This site on a rosid TIR domain-containing protein posed a problem of mixed chemistry: aliphatic side chains on its strands, with aromatic and charged ones on the adjoining loops. A binder had to cover the greasy surface without leaving polar groups buried and unpaired. All structures and binding effects here were computed, not measured.

Target sequence: MEAIKDSAATIAVISRRYADSRWCLEELARVVEYRKLLLPVFYQVDPSHVRKQKGPFEQDFLNLEERFGVEKVARWRRAMEKAGGISGWDSRIWE

Starting nanobody (VHH): QVKLQESGGGLVQPGGSLRLSCASSVPVSGLIVIGWYRQAPGKQRELVAGITMADSIFYADSVKGRFTISRDDAKNTVFLQMNSLTTEDTAVYYCNAIYDEGGELVEYWGQGTQVTVSS

Computed backbone of the complex, before any changes:
Amino acid sequence: MEAIKDSAATIAVISRRYADSRWCLEELARVVEYRKLLLPVFYQVDPSHVRKQKGPFEQDFLNLEERFGVEKVARWRRAMEKAGGISGWDSRIWE
Amino acid sequence: QVKLQESGGGLVQPGGSLRLSCASSVPVSGLIVIGWYRQAPGKQRELVAGITMADSIFYADSVKGRFTISRDDAKNTVFLQMNSLTTEDTAVYYCNAIYDEGGELVEYWGQGTQVTVSS
Repeated sequence: MEAIKDSAATIAVISRRYADSRWCLEELARVVEYRKLLLPVFYQVDPSHVRKQKGPFEQDFLNLEERFGVEKVARWRRAMEKAGGISGWDSRIWE
Repeated sequence: QVKLQESGGGLVQPGGSLRLSCASSVPVSGLIVIGWYRQAPGKQRELVAGITMADSIFYADSVKGRFTISRDDAKNTVFLQMNSLTTEDTAVYYCNAIYDEGGELVEYWGQGTQVTVSS
């Protein structure tokens, strides 16, 4: 079990496939909602695409909305927006 | 498959120092993120320090200023220098890494090394 409630910090490696399934998104949403320290590592993705759910994530979120409904997916979109807006620890390796 | 092997743990007096090593079977420069977690008896595992492929570094607040993480690409090893140790640092320390295996991100753990701080 991930220690979301008891952990001082959570590393989230965000890649092109991060939104392929709901499980990564659900985990991210819990970290954001519990206001835990989130340490995103943007691997081969532009943080602005994470923040706005564009580029490689655009179709994934449209598919999720078709499957689970816009209201449920909005929670996951907010989590991505928060993660993509974090600065200060940025391992941009997508050159 | 990545293998991670920790070493350098042991018994040390309060105020002492230890240097932990994590040897990797693949180039450490290719690990997306590699770092150290620790787990004290009865507590949950916590992130202590991490370093990314781009040399961004994180430290937990409880160890800032006392611990230093570094990566030696030539030795395929990540180090954790631990200074000014206290009994609160007593734990099993685990090396952890995330690696891109053909488009799949895979997490690897070492077996752990015991650090005991006791007078």

Numbering is sequential along each chain, and residues are the nanobody's unless assigned to the target. Each variant was built on the best design so far, called the reference.

Phe58Tyr added a hydroxyl to a CDR2 ring that lay against target Ala9, Leu37, Leu39 and Trp89. With this change, predicted binding came out stronger than for the starting design. Tyrosine kept those contacts, and the Ile57 backbone gained a hydrogen bond to target Trp89, suggesting a small adjustment in fit. This became the reference.

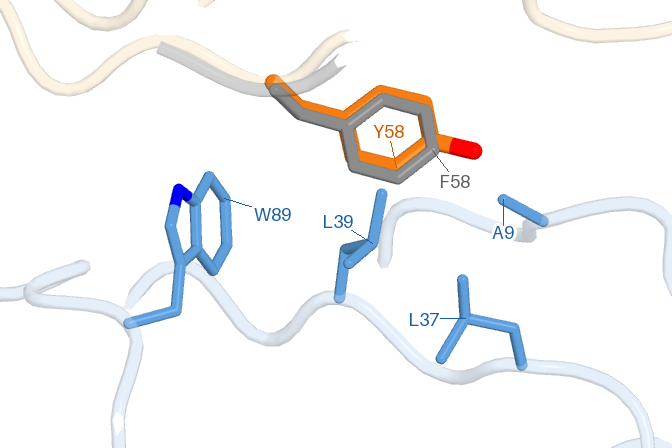
Phe58Tyr, with the old side chain gray, the new one orange, and target Ala9, Leu37, Leu39 and Trp89 blue. Each close-up shows one of several predicted models, with close polar atoms joined by dashes; the discussion ignores those that don't recur across predictions.

Met53Arg put a charge on a CDR2 residue that touched target Ile93. Per the model, binding moved sharply downward. Arg53, Ile32 and Thr52 now met target Trp94, while hydrogen bonds from Ser56 to target Asp90 and from Ile57 to target Trp89 disappeared. The rearrangement may have been costly in this version of the loop.

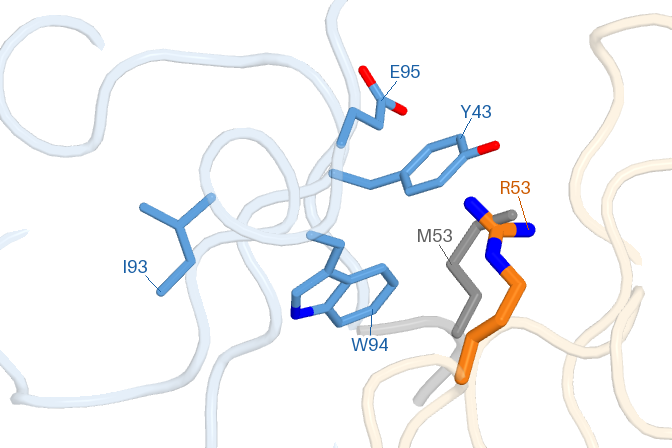
Met53Arg beside target Tyr43, Ile93, Trp94 and Glu95.

Ile57Leu/Tyr58Val/Gly103Leu/Leu105Trp changed two CDR2 partners of target Trp89, plus CDR3's Gly103, near target Arg17, and Leu105, on target Val13 and Tyr43. The variant's predicted grip was far looser, with no reliable bound arrangement. Valine probably could not cover the surface that the ring had, though tryptophan might also have crowded CDR3.

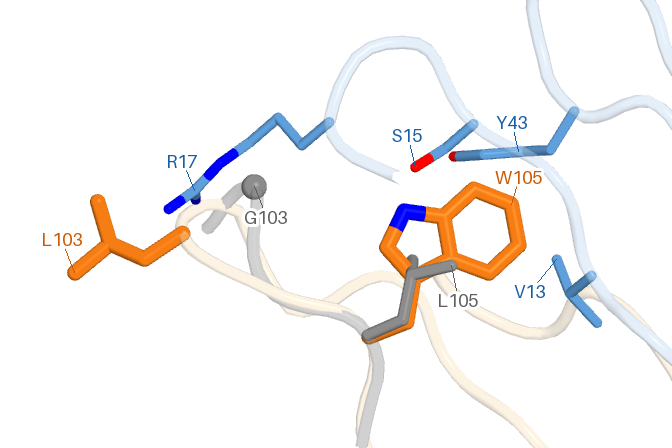
Leu105Trp and Gly103Leu overlaid on the reference pose, with target Val13, Ser15, Arg17 and Tyr43.

Ile32Thr/Ile98Val/Asp100Glu altered CDR1's Ile32, on target Tyr43, and CDR3's Ile98, on target Val13, along with Asp100, which hydrogen-bonded to that tyrosine. With these in place, modelled binding was much weaker, and the nanobody's placement was uncertain. Trimming two hydrophobic side chains while lengthening the acid may have spoiled a close fit.

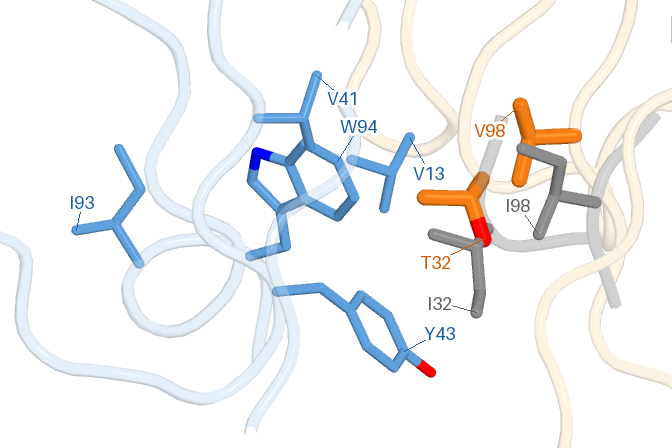
Ile32Thr and Ile98Val among target Val13, Val41, Tyr43 and Trp94.

Ile32Tyr/Thr52Trp/Ala54Val/Gly103Glu enlarged Ile32, on target Tyr43, and three residues in glancing contact: Thr52 with target Val41 and Ile93, Ala54 with target Arg92 and Ile93, and Gly103 with target Arg17. The prediction for binding: greatly reduced. No dependable complex emerged, perhaps because there was too little room for the combined bulk.

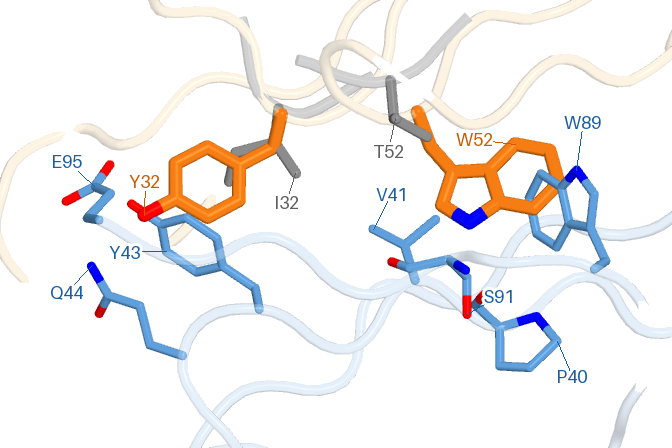
Thr52Trp and Ile32Tyr overlaid on the reference pose, near target Val41, Tyr43 and Trp89.

Ile32Val/Ile57Val/Tyr58Met/Gly103Leu shortened the isoleucines at target Tyr43 and Trp89, replaced the ring over target Leu37 and Leu39, and added bulk near target Arg17. Afterward, computed affinity was far lower. The binding geometry was unresolved, but flexible methionine was plausibly a poor substitute for a flat, rigid ring.

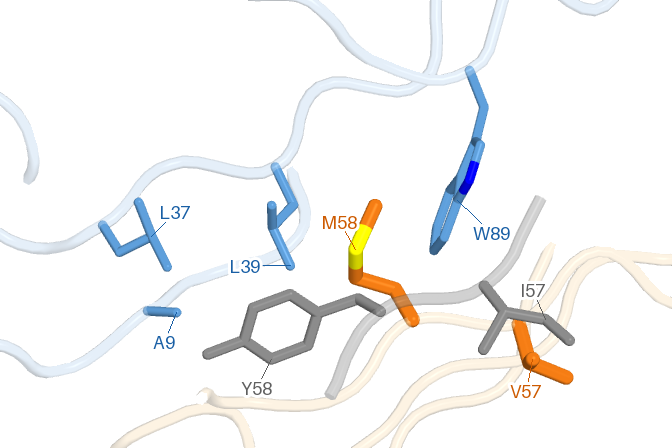
Tyr58Met and Ile57Val with target Ala9, Leu37, Leu39 and Trp89.

Val33Ile/Tyr58Gln/Leu105Asp enlarged a CDR1 contact with target Ile11 and put polar groups where Tyr58 met target Leu39 and Trp89 and Leu105 met target Val13 and Tyr43. Predicted binding came out much weaker, without a trustworthy pose. Stripping water from an amide and a carboxylate to cover hydrophobic surface was a likely penalty.

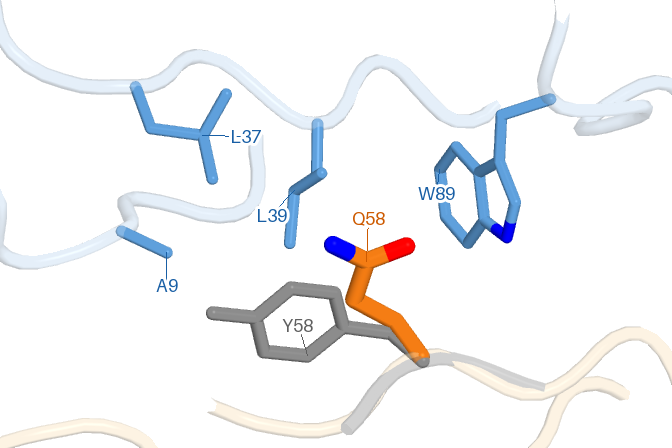
Tyr58Gln overlaid on the reference pose, facing target Ala9, Leu37, Leu39 and Trp89.

Ala54Gly/Ser56Glu/Glu104Leu/Leu105Phe replaced CDR2's Ser56, which touched target Trp89 and bonded to the target Asp90 backbone, and Leu105, on target Val13 and Tyr43. Ala54 and Glu104 had only grazed the target. Modelled binding moved downward. Glu56 hydrogen-bonded to target Trp94 and Phe105 additionally reached target Ser15, but Leu104 found no steady partner. Asp100 lost its hydrogen bond to target Tyr43, possibly disturbed by the larger ring at 105.

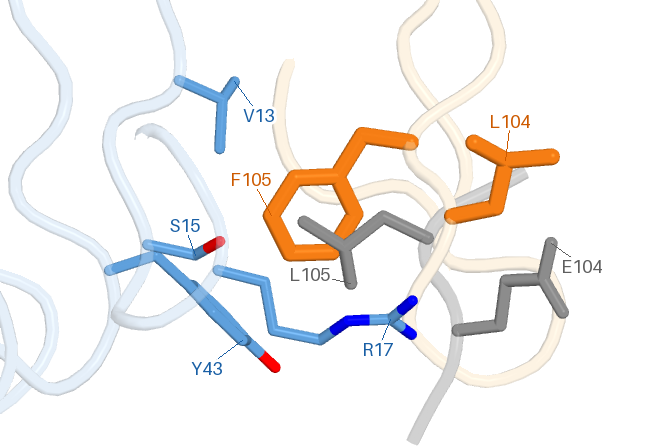
Leu105Phe and Glu104Leu beside target Val13, Ser15, Arg17 and Tyr43.

Tyr58Trp/Ile98Leu/Asp100Gln/Gly103Ser changed the ring against target Trp89 and the CDR3 residues facing target Val13, Tyr43 and Arg17. The expected grip was much looser, and the model could not settle on a complex. Position 58 stayed aromatic and 98 aliphatic, so exact shape may have mattered, or else the loss of Asp100 did.

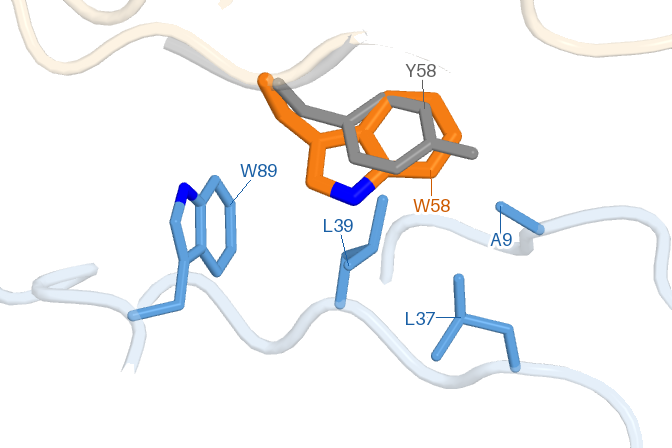
Tyr58Trp overlaid on the reference pose, with target Ala9, Leu37, Leu39 and Trp89.

Ser56Arg/Asp100Trp/Leu105Pro replaced the hydrogen-bond partners of target Asp90 and Tyr43, plus the leucine on target Val13. With these in place, predicted binding was far weaker, and no convincing pose remained. Proline restricts the backbone and tryptophan needs much more room than aspartate, so CDR3 may have been distorted.

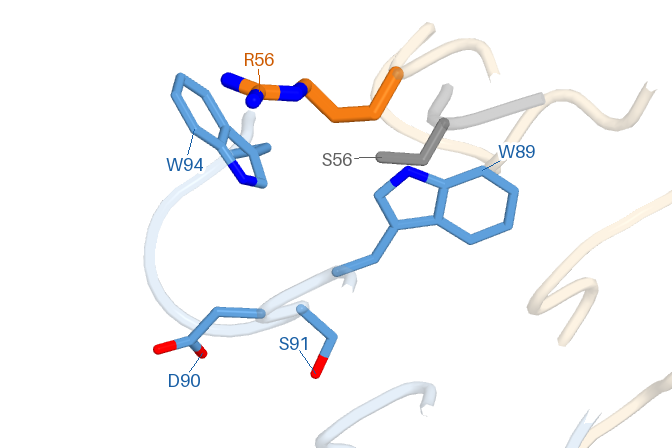
Ser56Arg near target Trp89, Asp90, Ser91 and Trp94.

Ala54Arg/Ser56Ala/Glu104Asp/Leu105Ile removed the hydroxyl bonded to target Asp90, reshaped the leucine on target Val13 and Tyr43, and changed light contacts with target Ile93 and Arg17. Predicted binding: about unchanged, so the reference stayed. In a shifted pose, Arg54 met target Trp94, Asp104 formed a salt bridge with target Arg17, and Ile105 added target Ser15. Losses, including Tyr58's contact with target Leu37, apparently offset the gains.

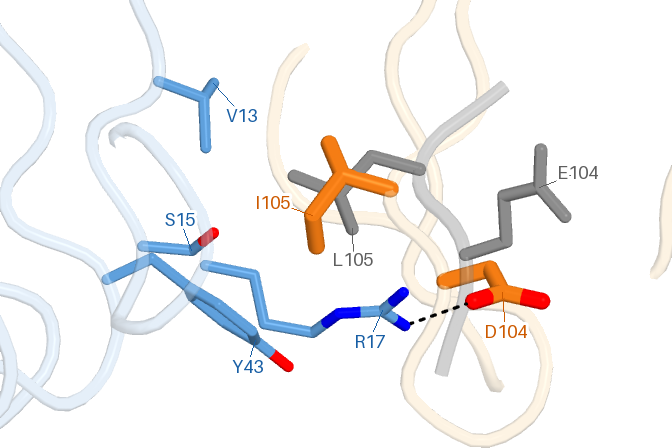
Leu105Ile and Glu104Asp with target Val13, Ser15, Arg17 and Tyr43.

Ser56Glu/Leu105Ile/Glu107Asp changed the serine at target Trp89 and Asp90, the leucine at target Val13 and Tyr43, and a CDR3 acid with no stable contact. Afterward, computed affinity was higher, making this the reference. The pose shifted: Glu56 lay against target Trp89 and Trp94, hydrogen-bonding to the latter, and Ile105 added target Ser15, while Asp107 remained unengaged. Val33 reached target Trp89, and framework Tyr37 bonded to the target Ile11 backbone. Glu56 and Ile105 had each appeared in variants that did not improve, so the benefit probably depended on the accompanying residues.

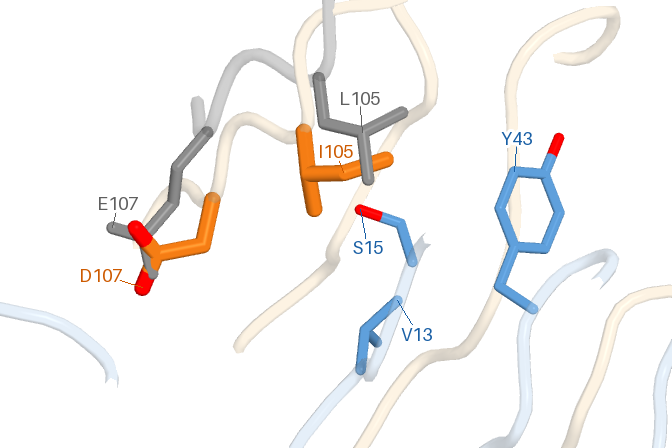
Leu105Ile and Glu107Asp shown with target Val13, Ser15 and Tyr43.

Gly30Asn/Ala54Arg/Glu56Arg/Val106His put arginines at two CDR2 positions now touching target Trp94, whereas 30 and 106 had no steady partners. Per the model, binding moved steeply downward. Arg54 contacted target Trp94 and Glu95, but Arg56 only brushed target Trp89 and Ile93, and the hydrogen bonds from positions 56 and 37 were gone. Two long, positive side chains so close together may have been hard to accommodate.

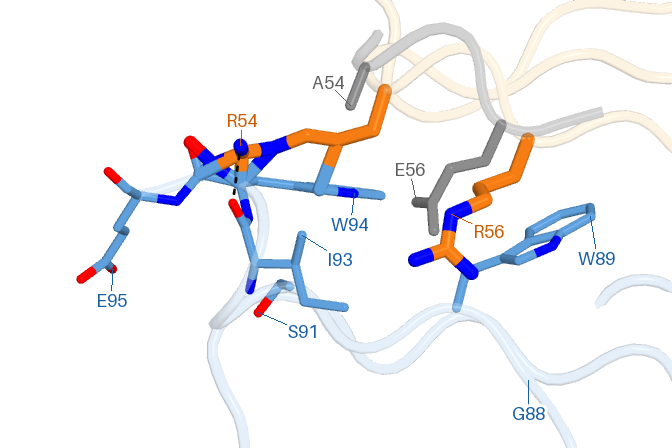
Glu56Arg and Ala54Arg near target Trp89, Ile93, Trp94 and Glu95.

Ala54Val/Tyr58Asp/Ile98Val/Gly103Val changed residues facing, respectively, target Trp94, Leu39 with Trp89, Val13, and Arg17. The predicted grip was far looser. All four kept their partners and only framework Gln44 lost one, target Ser7, so the contacts explained little. A small charged group replacing the ring on hydrophobic surface was one plausible cause.

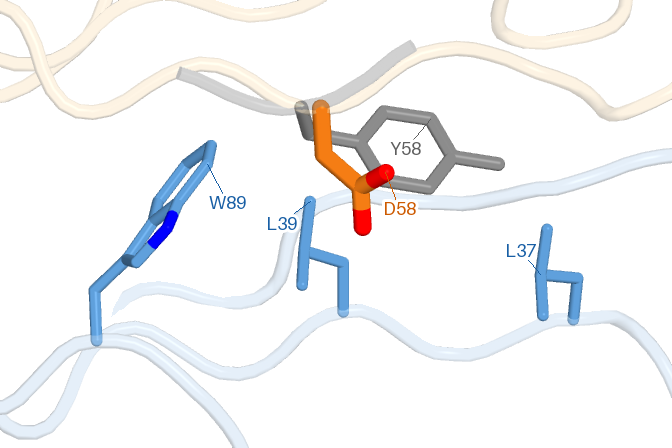
Tyr58Asp beside target Leu37, Leu39 and Trp89.

Leu31Ile/Met53Arg/Ala54Gly/Glu56Gly changed a CDR1 residue without steady contacts and three CDR2 residues on target Trp94, including its hydrogen-bond partner. With these in place, modelled binding was stronger, and this became the reference. Arg53 rested on target Trp94, the glycines made only faint contact, and Tyr58 regained target Ala9, although Tyr37 lost its hydrogen bond. Met53Arg alone had fared badly, so the glycines may have given the loop room or flexibility to accept it, or the earlier pose shift may have helped.

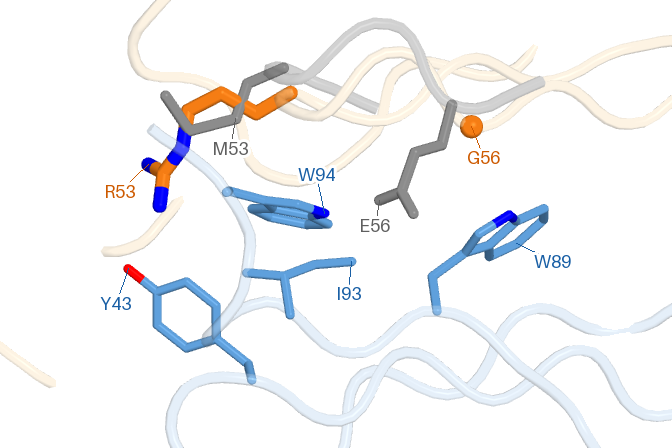
Glu56Gly and Met53Arg with target Tyr43, Trp89, Ile93 and Trp94.

Thr52Arg/Gly54Tyr/Tyr58Asp replaced a threonine now against target Trp89 and Trp94, a glycine skimming the latter, and the ring over target Ala9, Leu37 and Leu39. The binding forecast: greatly reduced, with no credible docked structure. Crowding the tryptophans and removing the ring could both have contributed.

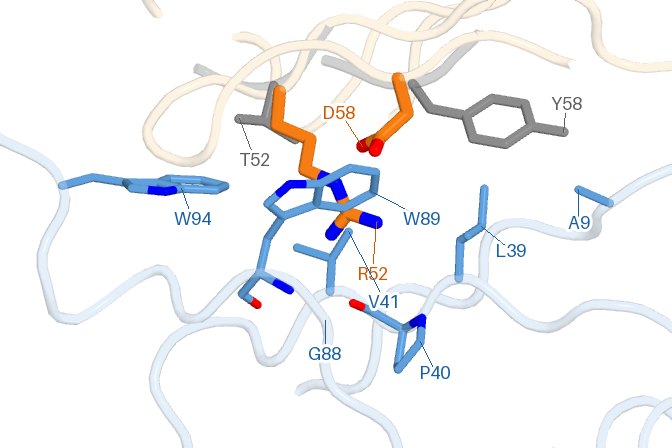
Tyr58Asp and Thr52Arg overlaid on the reference pose, near target Leu39, Val41, Trp89 and Trp94.

Ile32Pro changed only the CDR1 residue spanning target Val13, Tyr43 and Trp94. Afterward, predicted affinity was far lower, and the nanobody could not be placed reliably. Proline lacks both isoleucine's reach and a backbone NH, so it probably disrupted the packing, the loop shape or both.

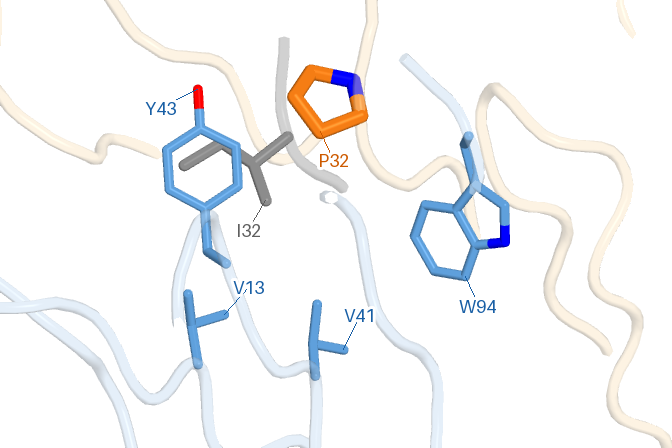
Ile32Pro among target Val13, Val41, Tyr43 and Trp94.

Thr52Ile/Gly54Lys/Tyr58His altered the threonine and glycine by target Trp94 and the ring on target Ala9, Leu37, Leu39 and Trp89. Modelled binding moved far downward. Ile52 added target Val41 and Lys54 merely grazed target Trp94, while His58 retained only target Leu39. Lost coverage from the smaller, more polar ring seemed the likeliest cause.

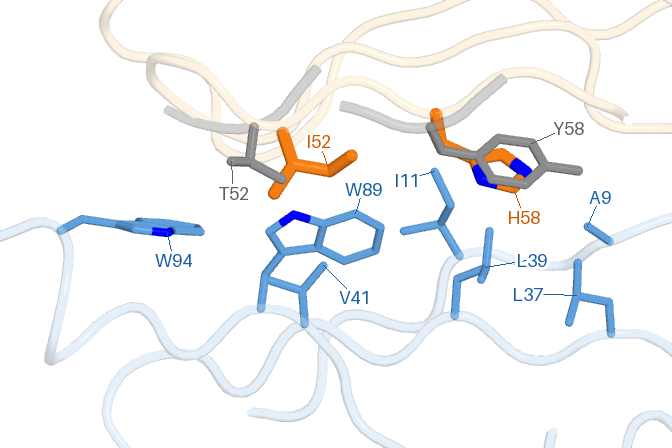
Tyr58His and Thr52Ile with target Ala9, Leu37, Leu39, Val41, Trp89 and Trp94.

The best design overall carried Leu31Ile/Met53Arg/Ala54Gly/Ser56Gly/Phe58Tyr/Leu105Ile/Glu107Asp. It was predicted to bind far better than the start, with a confidently modelled interface.

Final sequence: QVKLQESGGGLVQPGGSLRLSCASSVPVSGIIVIGWYRQAPGKQRELVAGITRGDGIYYADSVKGRFTISRDDAKNTVFLQMNSLTTEDTAVYYCNAIYDEGGEIVDYWGQGTQVTVSS

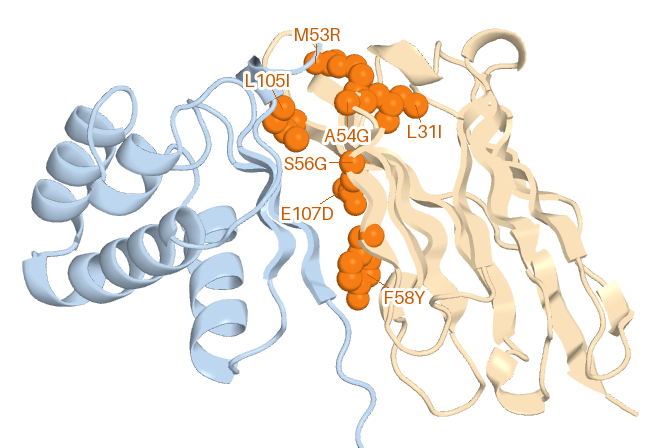
The final complex, with the target pale blue, the nanobody pale orange, and side chains that differ from the start as orange spheres.

For this target, the predictions favored tyrosine at 58, covering target Ala9, Leu37, Leu39 and Trp89, which was the only gain isolated by a single change. They also favored isoleucines at 32, 98 and 105 around target Val13, with Asp100 hydrogen-bonded to target Tyr43 and aliphatic Val33 and Leu47 on target Ile11. Around target Trp89 and Trp94, the preferred arrangement was a compact Thr52, with Arg53 accompanied by glycines at 54 and 56.

The predictions argued against replacing Tyr58, putting proline at 32, adding charge over the hydrophobic strands, or loading CDR2 with several bulky residues, though most of that evidence came from combined changes. Overall, they favored closely fitted hydrophobic coverage, and an extra hydrogen bond or salt bridge was no guarantee of improvement.